How does an antibody hold a surface where greasy side chains are mixed with amides, hydroxyls and bare backbone? Burying the greasy parts is favorable, but polar groups that lose their water need new partners. That is the problem posed by this patch of helices and loops on Chaoptin, from an unclassified Rotaria.

Target sequence: MNDPVTLSSDLPNLQVLNLANNKLQGNIFQPTLVYIRELYLRNNSLTSMDGIGKHKSLQRLDLDSNQISSIPLEIMKLSSTLKEITMNNNLLNHIPYQMTNMGSLESFSVGRNNFTSGEREYLIKLFSSSPVKLYFSN

Starting antibody Fv: VH: QVQLKQSGPGLVQPSQSLSITCTVSGFTDTNPVLHWVRQSPGKGLEWLGLIYIGFVSNYSPAFISRLSISEDNSKSQVFFKMNSLQADDTAIYFCARPGVPLSPSQFAYWGQGTSVTVSS VL: DIVMTQSQKFMSTTVGDRVSITCKASQNVGNFLAWYQQKPGQSPKLLIYSASNRLTGVPDRFTGSGSGTDFTLTISNMQSEDLADYFCQQYQNRLDLTFGGGTKLEIK

Predicted complex (target, then binder):
């Protein structure tokens, strides 16, 4: 079922948007909501985060229980604002190492993804030298 | 291997702008982060800012009003520009970056430095 | 911002000595601290990251210790090529990296 919810440019003051537990598919990251600080997209069927870099006010992003297989490097455009991202129960098998240096990022949850045990061990070691707390539990 | 080569002027008049180019070579296939740091006798080492090449720059709060870091990724070059220089901006200016796969903000690679003097 | 303080600007030493250089952070920085060596006319060289981990190629006589706010770089069996300036740097705050004022090792 492809019934996407499109963010409207008519909502310039919206700062918190919760679209959890819907049937959203594909990619919903549109450049239209300048002031979104918290975006909750848990439990949908999203497959892409492309366009995420345009959401420069974003502080908290919940993408738990979707079908996303990669994190676009443009997420680094959120380096000074993004504080928390959760992507538990997705299809990730890699994390861009540059995320260890995102300036505002405090926590990053990636439990129940497609990491091999070797890749998981590598990521634990990589993030252990960074203030970013990487969580595989959830 | 990663090499950082710097170019730019050594003498600047007060209130003028400083421009330094850092040419980066030896990358793997990832976009690097590049930092700028200066060193002066009075203030020691000061972090100025960074660029995620191809994406975004972040600046130290102390310098944000007069600092611009940009790039031309096709030439593997990062450009540092600082406006409104004063005598206490006299320093050696470095570009620097972390090692791969080490990703914390520690500087495993440094340019040779650009010595900048601002006449008082 | 997080102020990094190296209270001794100069330390006199001789070859073969054990030298300890201290660094204090104004706030808890965990173990997100690096140590650099800088010789005259050269760029800084990274020695230690995460407070205690030696970068590959750094001699075993360099040891980093401490966490939180109090950190020490120890040079055992000091060599002539170790005469340099030494700086600490915190990276807990990735939006405002700060350095210590440095400690210069000199011959007695």
């Amino acid at each position: 079922m492809n019934d996407p919810v499109t963010l409207s440019s008519d909502l310039p003051n919206l700062q918190v948007l919760n679209l959890a537990n819907n049937k959203l598919q594909g990619n919903i990251f549109q450049p239209t909501l300048v002031y979104i600080r918290e975006l909750y997209l848990r439990n949908n069927s999203l497959t892409s985060m492309d366009g995420i870099g345009k959401h420069k006010s974003l502080q908290r992003l919940d993408l738990d229980s979707n079908q996303i297989s990669s994190i676009p490097l443009e997420i680094m455009k959120l380096s000074s604002t993004l504080k928390e991202i959760t992507m538990n129960n997705n299809l990730l098998n890699h994390i861009p190492y540059q995320m260890t240096n995102m300036g505002s990022l405090e926590s990053f949850s990636v439990g129940r993804n497609n990491f091999t045990s070797g890749e998981r061990e590598y990521l634990i070691k990589l993030f252990s030298s960074s203030p970013v707390k990487l969580y595989f539990s959830n | 291997q990663v090499q950082l080569k710097q170019s730019g002027p050594g003498l600047v008049q007060p209130s003028q702008s400083l421009s330094i180019t850092c040419t980066v070579s030896g990358f793997t296939d990832t976009n690097p982060v590049l930092h700028w740091v200066r060193q002066s006798p009075g203030k020691g080492l000061e972090w100025l800012g960074l660029i995620y090449i191809g994406f975004v720059s972040n600046y130290s709060p102390a310098f944000i009003s007069r600092l611009s870091i940009s790039e031309d990724n096709s030439k593997s070059q990062v450009f540092f520009k600082m406006n409104s220089l004063q005598a206490d901006d006299t320093a050696i200016y470095f570009c620097a970056r972390p090692g791969v796969p080490l990703s914390p903000s520690q500087f495993a690679y440094w340019g040779q430095g650009t010595s900048v003097t601002v006449s008082s | 911002d997080i102020v990094m303080t190296q209270s001794q600007k100069f330390m006199s030493t001789t070859v073969g000595d054990r030298v300890s250089i201290t660094c204090k952070a104004s706030q808890n920085v965990g173990n997100f601290l690096a140590w650099y060596q800088q010789k005259p006319g050269q760029s800084p060289k990274l020695l230690i990251y995460s407070a205690s981990n030696r970068l590959t190629g750094v001699p075993d006589r360099f040891t980093g210790s401490g966490s939180g706010t109090d950190f020490t770089l120890t040079i055992s069996n000091m060599q002539s090529e170790d005469l340099a300036d030494y700086f600490c740097q915190q990276y807990q705050n990735r939006l405002d990296l700060t350095f210590g004022g440095g400690t210069k090792l000199e011959i007695k």

All structures and outcomes here are computed predictions, untested by experiment. Antibody residues are marked HC (heavy chain) or LC (light chain) and numbered sequentially along each chain; unmarked residues are the target's. Each mutant is built on, and compared with, the best design so far.

What does LC F32L+R94K+L95R do?

Result: A predicted loss. In the starting design, LC Phe32 lies against Ser129, Ser130 and Pro131, LC Arg94 hydrogen-bonds to the backbone of Met102, Gly103 and Leu105, and LC Leu95 touches Ser80 and Gly103. The mutant cannot be placed confidently, so no single mutation can be blamed.

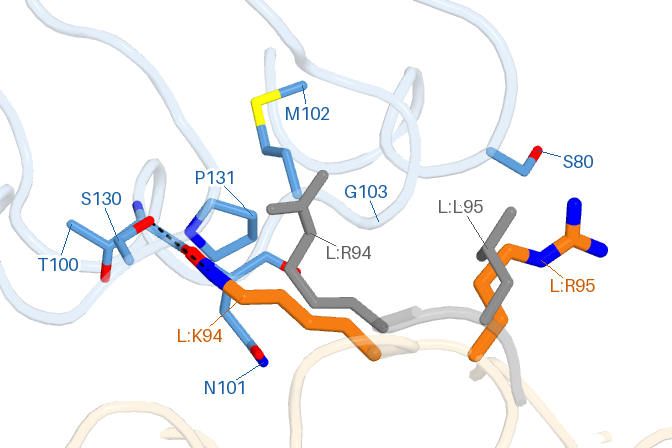
LC R94K+L95R near Ser80, Met102 and Gly103, with old side chains gray, new ones orange and target residues blue. In every panel, a dashed line is a polar contact in that particular model; a bond that most other predictions lack is treated as absent in the text.

How does HC F55V, in CDR-H2, fare?

Result: It brings a large predicted gain and is kept. The ring rested on helix residues Leu73 and Glu74, whereas valine meets Leu73 and Met76. HC Ser103 also reaches Ser129. A compact side chain may nestle better against this greasy pair.

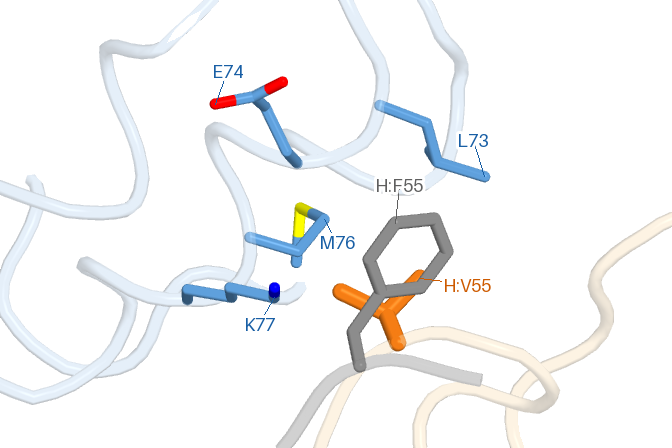
HC F55V beside Leu73, Glu74, Met76 and Lys77.

What about HC P104Y + LC R94K?

Result: The predicted loss is large. HC Pro104 sat against Thr100 and Asn101, and LC Arg94 bonded to the neighboring loop; now no reliable pose emerges. Tyrosine may crowd the surface, or lysine may fail to replace arginine's spread of hydrogen-bond donors.

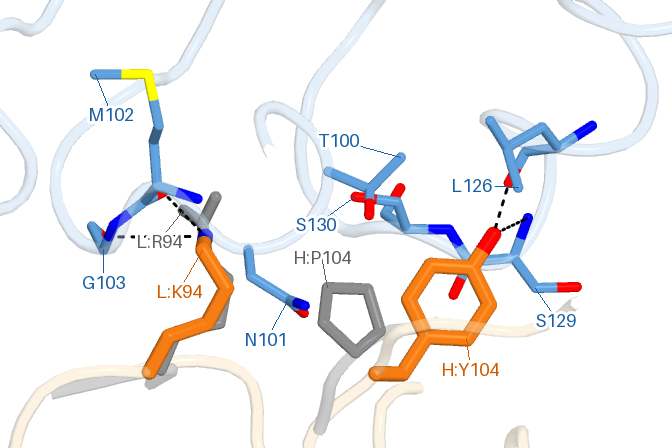
HC P104Y + LC R94K near Thr100, Asn101 and Gly103.

What follows from HC N31G+L102N + LC S50H?

Result: Another large predicted loss, with the pose uncertain. HC Asn31 had touched Leu73 and made a backbone hydrogen bond with Gln98, while the other two residues only grazed Ser129. Glycine may loosen CDR-H1, but its effect is not isolated.

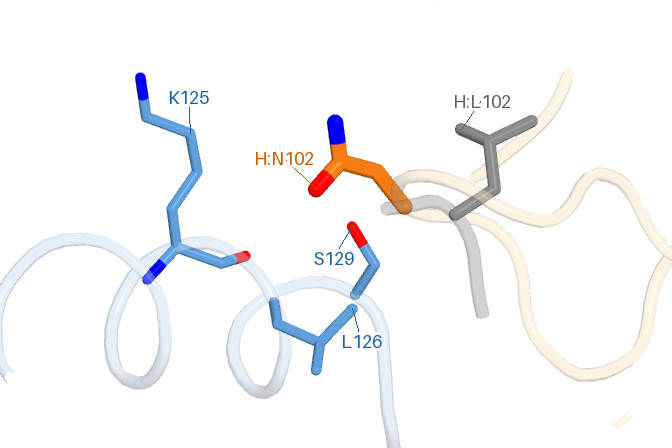
HC L102N near Lys125, Leu126 and Ser129.

What happens with two aromatics in CDR-H2, HC L50Y+V56W?

Result: A large loss is predicted. HC Trp56 adds Met76 to valine's contact with Lys77, and HC Tyr50, like the leucine before it, only brushes the target. HC Tyr52 loses its bond to the Asn101 backbone, and HC Ser103 leaves Ser129. The added bulk may disturb the fit.

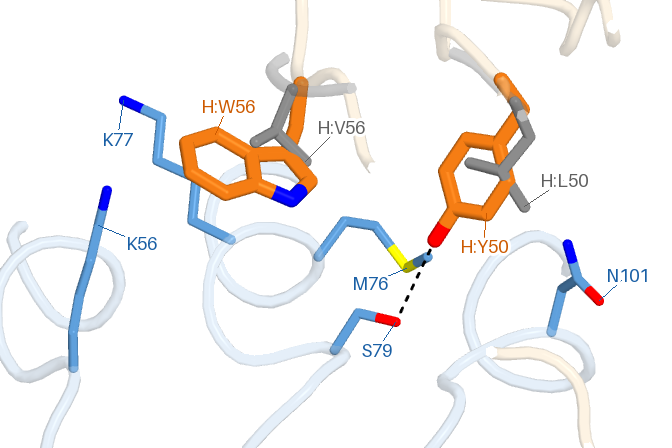
HC L50Y+V56W near Met76, Lys77, Ser79 and Asn101.

How does HC Y52F + LC L95K compare?

Result: This is a predicted gain, and both mutations carry forward. HC Phe52 gives up tyrosine's hydrogen bonds to Asn101 but still touches it and Met76, adding Ser79 and Gln98. LC Lys95 retains leucine's contacts and bonds to Ser104 and the Ser80 backbone. An amine plausibly suits these polar loops, though either mutation could be responsible.

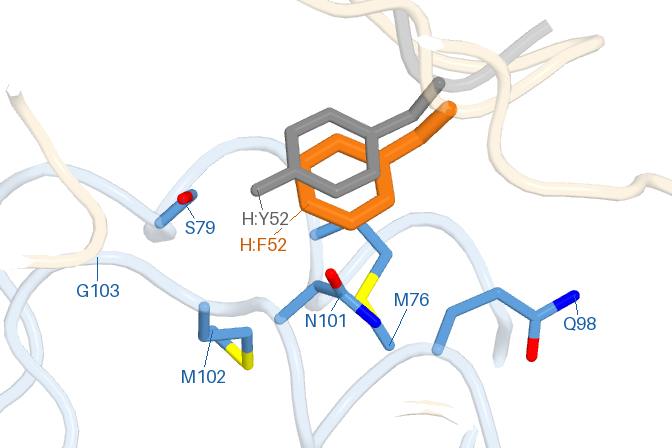
HC Y52F among Met76, Ser79, Gln98 and Asn101.

What comes of HC P32T+V56S + LC R94I?

Result: The mutant shows a large predicted loss. LC Ile94 still lies on the loop but lacks arginine's bonds to the Met102 and Leu105 backbone. HC Ser56 keeps Lys77 and lets go of Met76, while HC Thr32, like proline, is marginal. Lost bonding and lost greasy contact may both matter.

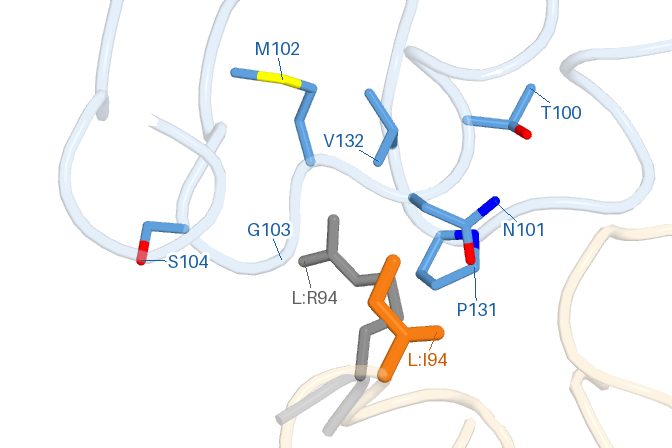
LC R94I near Asn101, Met102, Gly103 and Pro131.

And HC P32G+V33I+V100P?

Result: A predicted gain, so all three stay. In CDR-H1, HC Ile33 keeps valine's contacts with Gln98 and Asn101 and leans on Tyr97, though a backbone bond to it disappears. HC Gly32 only skims Tyr97, as proline did, and HC Pro100 drops valine's steady contact with it. Isoleucine's extra carbon may help, but the credit cannot be divided.

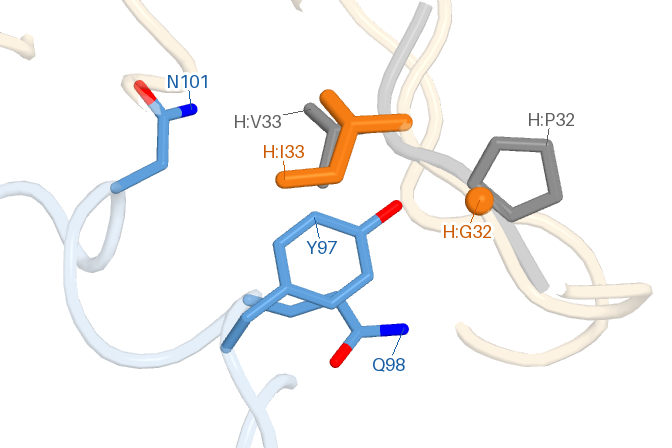
HC P32G+V33I beside Tyr97, Gln98 and Asn101.

What does LC R94V do on its own?

Result: It gives a predicted loss. Valine touches Asn101 and Pro131 but loses Gly103 and the bonds to the Met102 and Leu105 backbone. Contacts with Tyr97 and Met76 fade elsewhere. This lone mutation suggests that arginine's reach and donors help anchor the antibody.

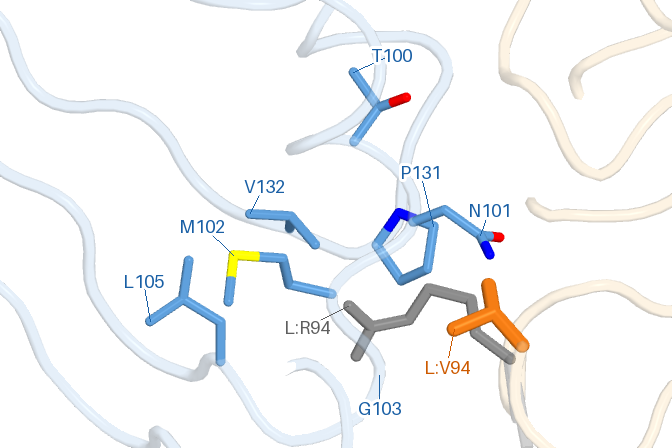
LC R94V near Asn101, Met102, Leu105 and Pro131.

Where does HC L50S+P104V + LC F32M lead?

Result: To a large predicted loss. LC Met32 keeps Ser130 and Pro131 but misses Ser129, which the flat ring also covered. HC Val104 gains Ser130 where proline had no steady partner, and HC position 50 stays out of contact. Distant contacts with Met76, Ser79 and Gln98 vanish, perhaps because the antibody's loops shift.

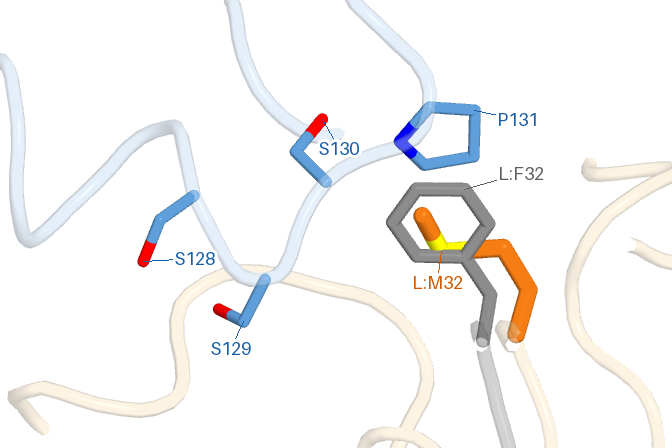
LC F32M beside Ser129, Ser130 and Pro131.

What is the effect of HC L102E+S105T, in CDR-H3?

Result: The pair yields a predicted gain and is retained. The old leucine and serine only grazed Tyr122 and Asn101, respectively. HC Glu102 now makes a backbone hydrogen bond with Ser129, and HC Thr105 rests on Thr100. HC Ile33 and HC Pro100 also add contacts with Tyr97. Glutamate could complement nearby Lys125, but no salt bridge is seen.

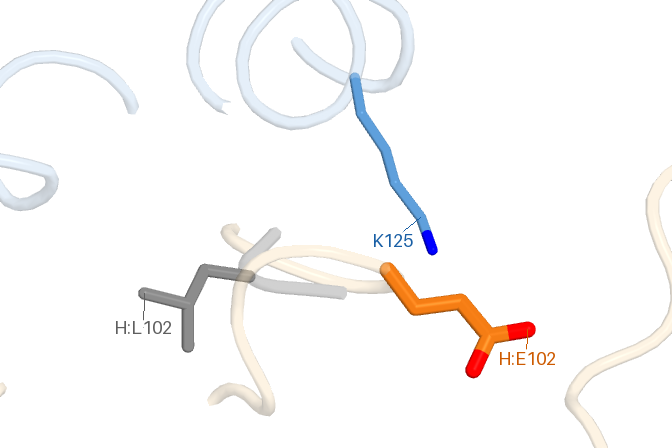
HC L102E near Lys125, with the old binder laid onto the new pose.

What if HC P100V restores the starting residue?

Result: The prediction is essentially unchanged, so proline stays. Both residues lie against Tyr97, suggesting that either small nonpolar side chain serves. A new bond from HC Thr105 to the Ser129 backbone brings no evident benefit.

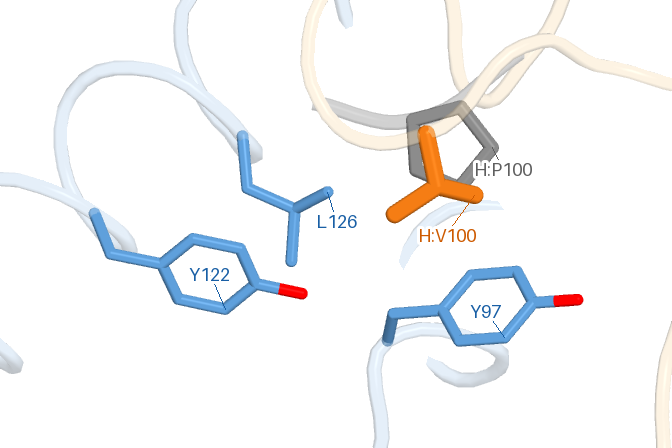
HC P100V near Tyr97, Tyr122 and Leu126.

How does HC N31A+P104M + LC R94N turn out?

Result: As a large predicted loss. HC Ala31 exchanges Leu73 and Gln98 for a backbone bond with Tyr97. HC Met104 loses proline's hold on Thr100, Leu126 and Asn101. LC Asn94 bonds to the Thr100 and Met102 backbone but misses Leu105, Gly103 and Pro131, probably because it is too short.

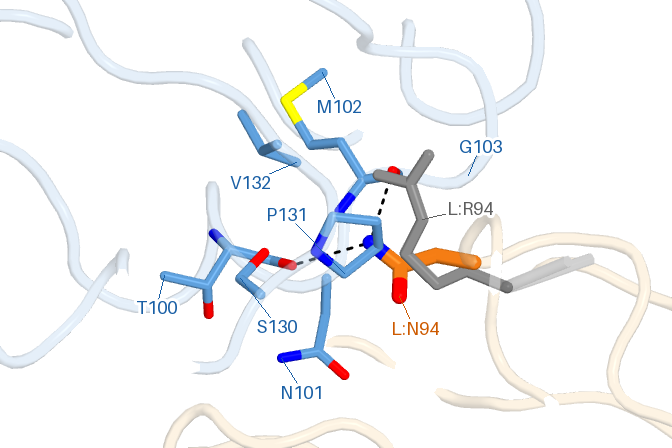
LC R94N near Thr100, Met102, Gly103 and Pro131.

What does HC P101Q + LC F32L change?

Result: It is a predicted loss. HC Gln101 gives up proline's contact with Tyr122, and HC Ile33 and HC Pro100 leave Tyr97. LC Leu32 touches the same three residues as phenylalanine, so the contacts point toward CDR-H3, without clearing the leucine.

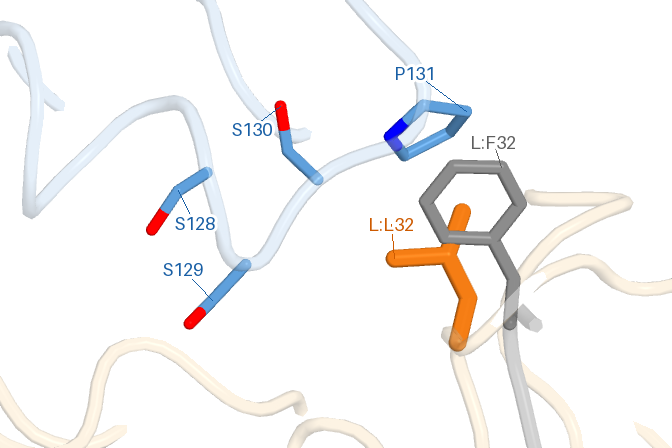
LC F32L beside Ser129, Ser130 and Pro131.

The best design overall carries HC P32G+V33I+Y52F+F55V+V100P+L102E+S105T + LC L95K. It is a large predicted gain over the start, with a confidently modelled interface.

Final sequence: VH: QVQLKQSGPGLVQPSQSLSITCTVSGFTDTNGILHWVRQSPGKGLEWLGLIFIGVVSNYSPAFISRLSISEDNSKSQVFFKMNSLQADDTAIYFCARPGPPESPTQFAYWGQGTSVTVSS VL: DIVMTQSQKFMSTTVGDRVSITCKASQNVGNFLAWYQQKPGQSPKLLIYSASNRLTGVPDRFTGSGSGTDFTLTISNMQSEDLADYFCQQYQNRKDLTFGGGTKLEIK

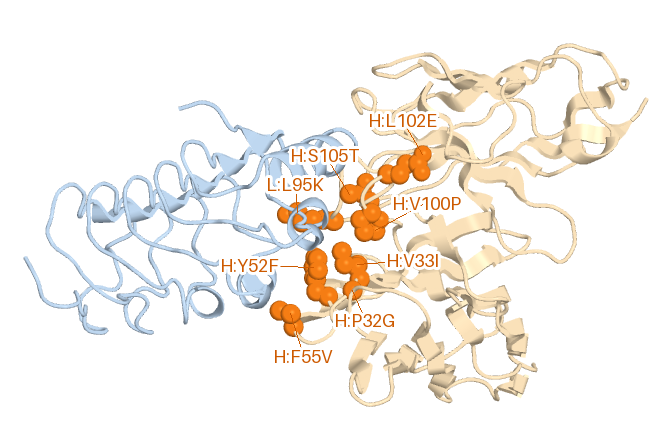
The whole final complex, with the target pale blue, the binder pale orange and side chains that differ from the start as orange spheres.

So what does this target want? The predictions favor a compact nonpolar side chain at HC 55, against Leu73 and Met76, and arginine at LC 94, bonding to the backbone of Met102 and Leu105. Single mutations support both. At HC 100, proline and valine do about equally well against Tyr97.

On the weaker evidence of combined mutations, they favor nonpolar HC Ile33, HC Phe52 and HC Val56 across Tyr97, Gln98 and Met76, with HC Asn31 by Leu73. They also favor LC Lys95 by Ser80 and Ser104, LC Phe32 over Ser129 to Pro131, and a CDR-H3 that pairs HC Pro101 and HC Pro104 with HC Glu102 and HC Thr105. They argue against a phenyl ring at HC 55, shortening LC Arg94 and, less certainly, bulky aromatics at HC 50 and 56 or replacing those two prolines.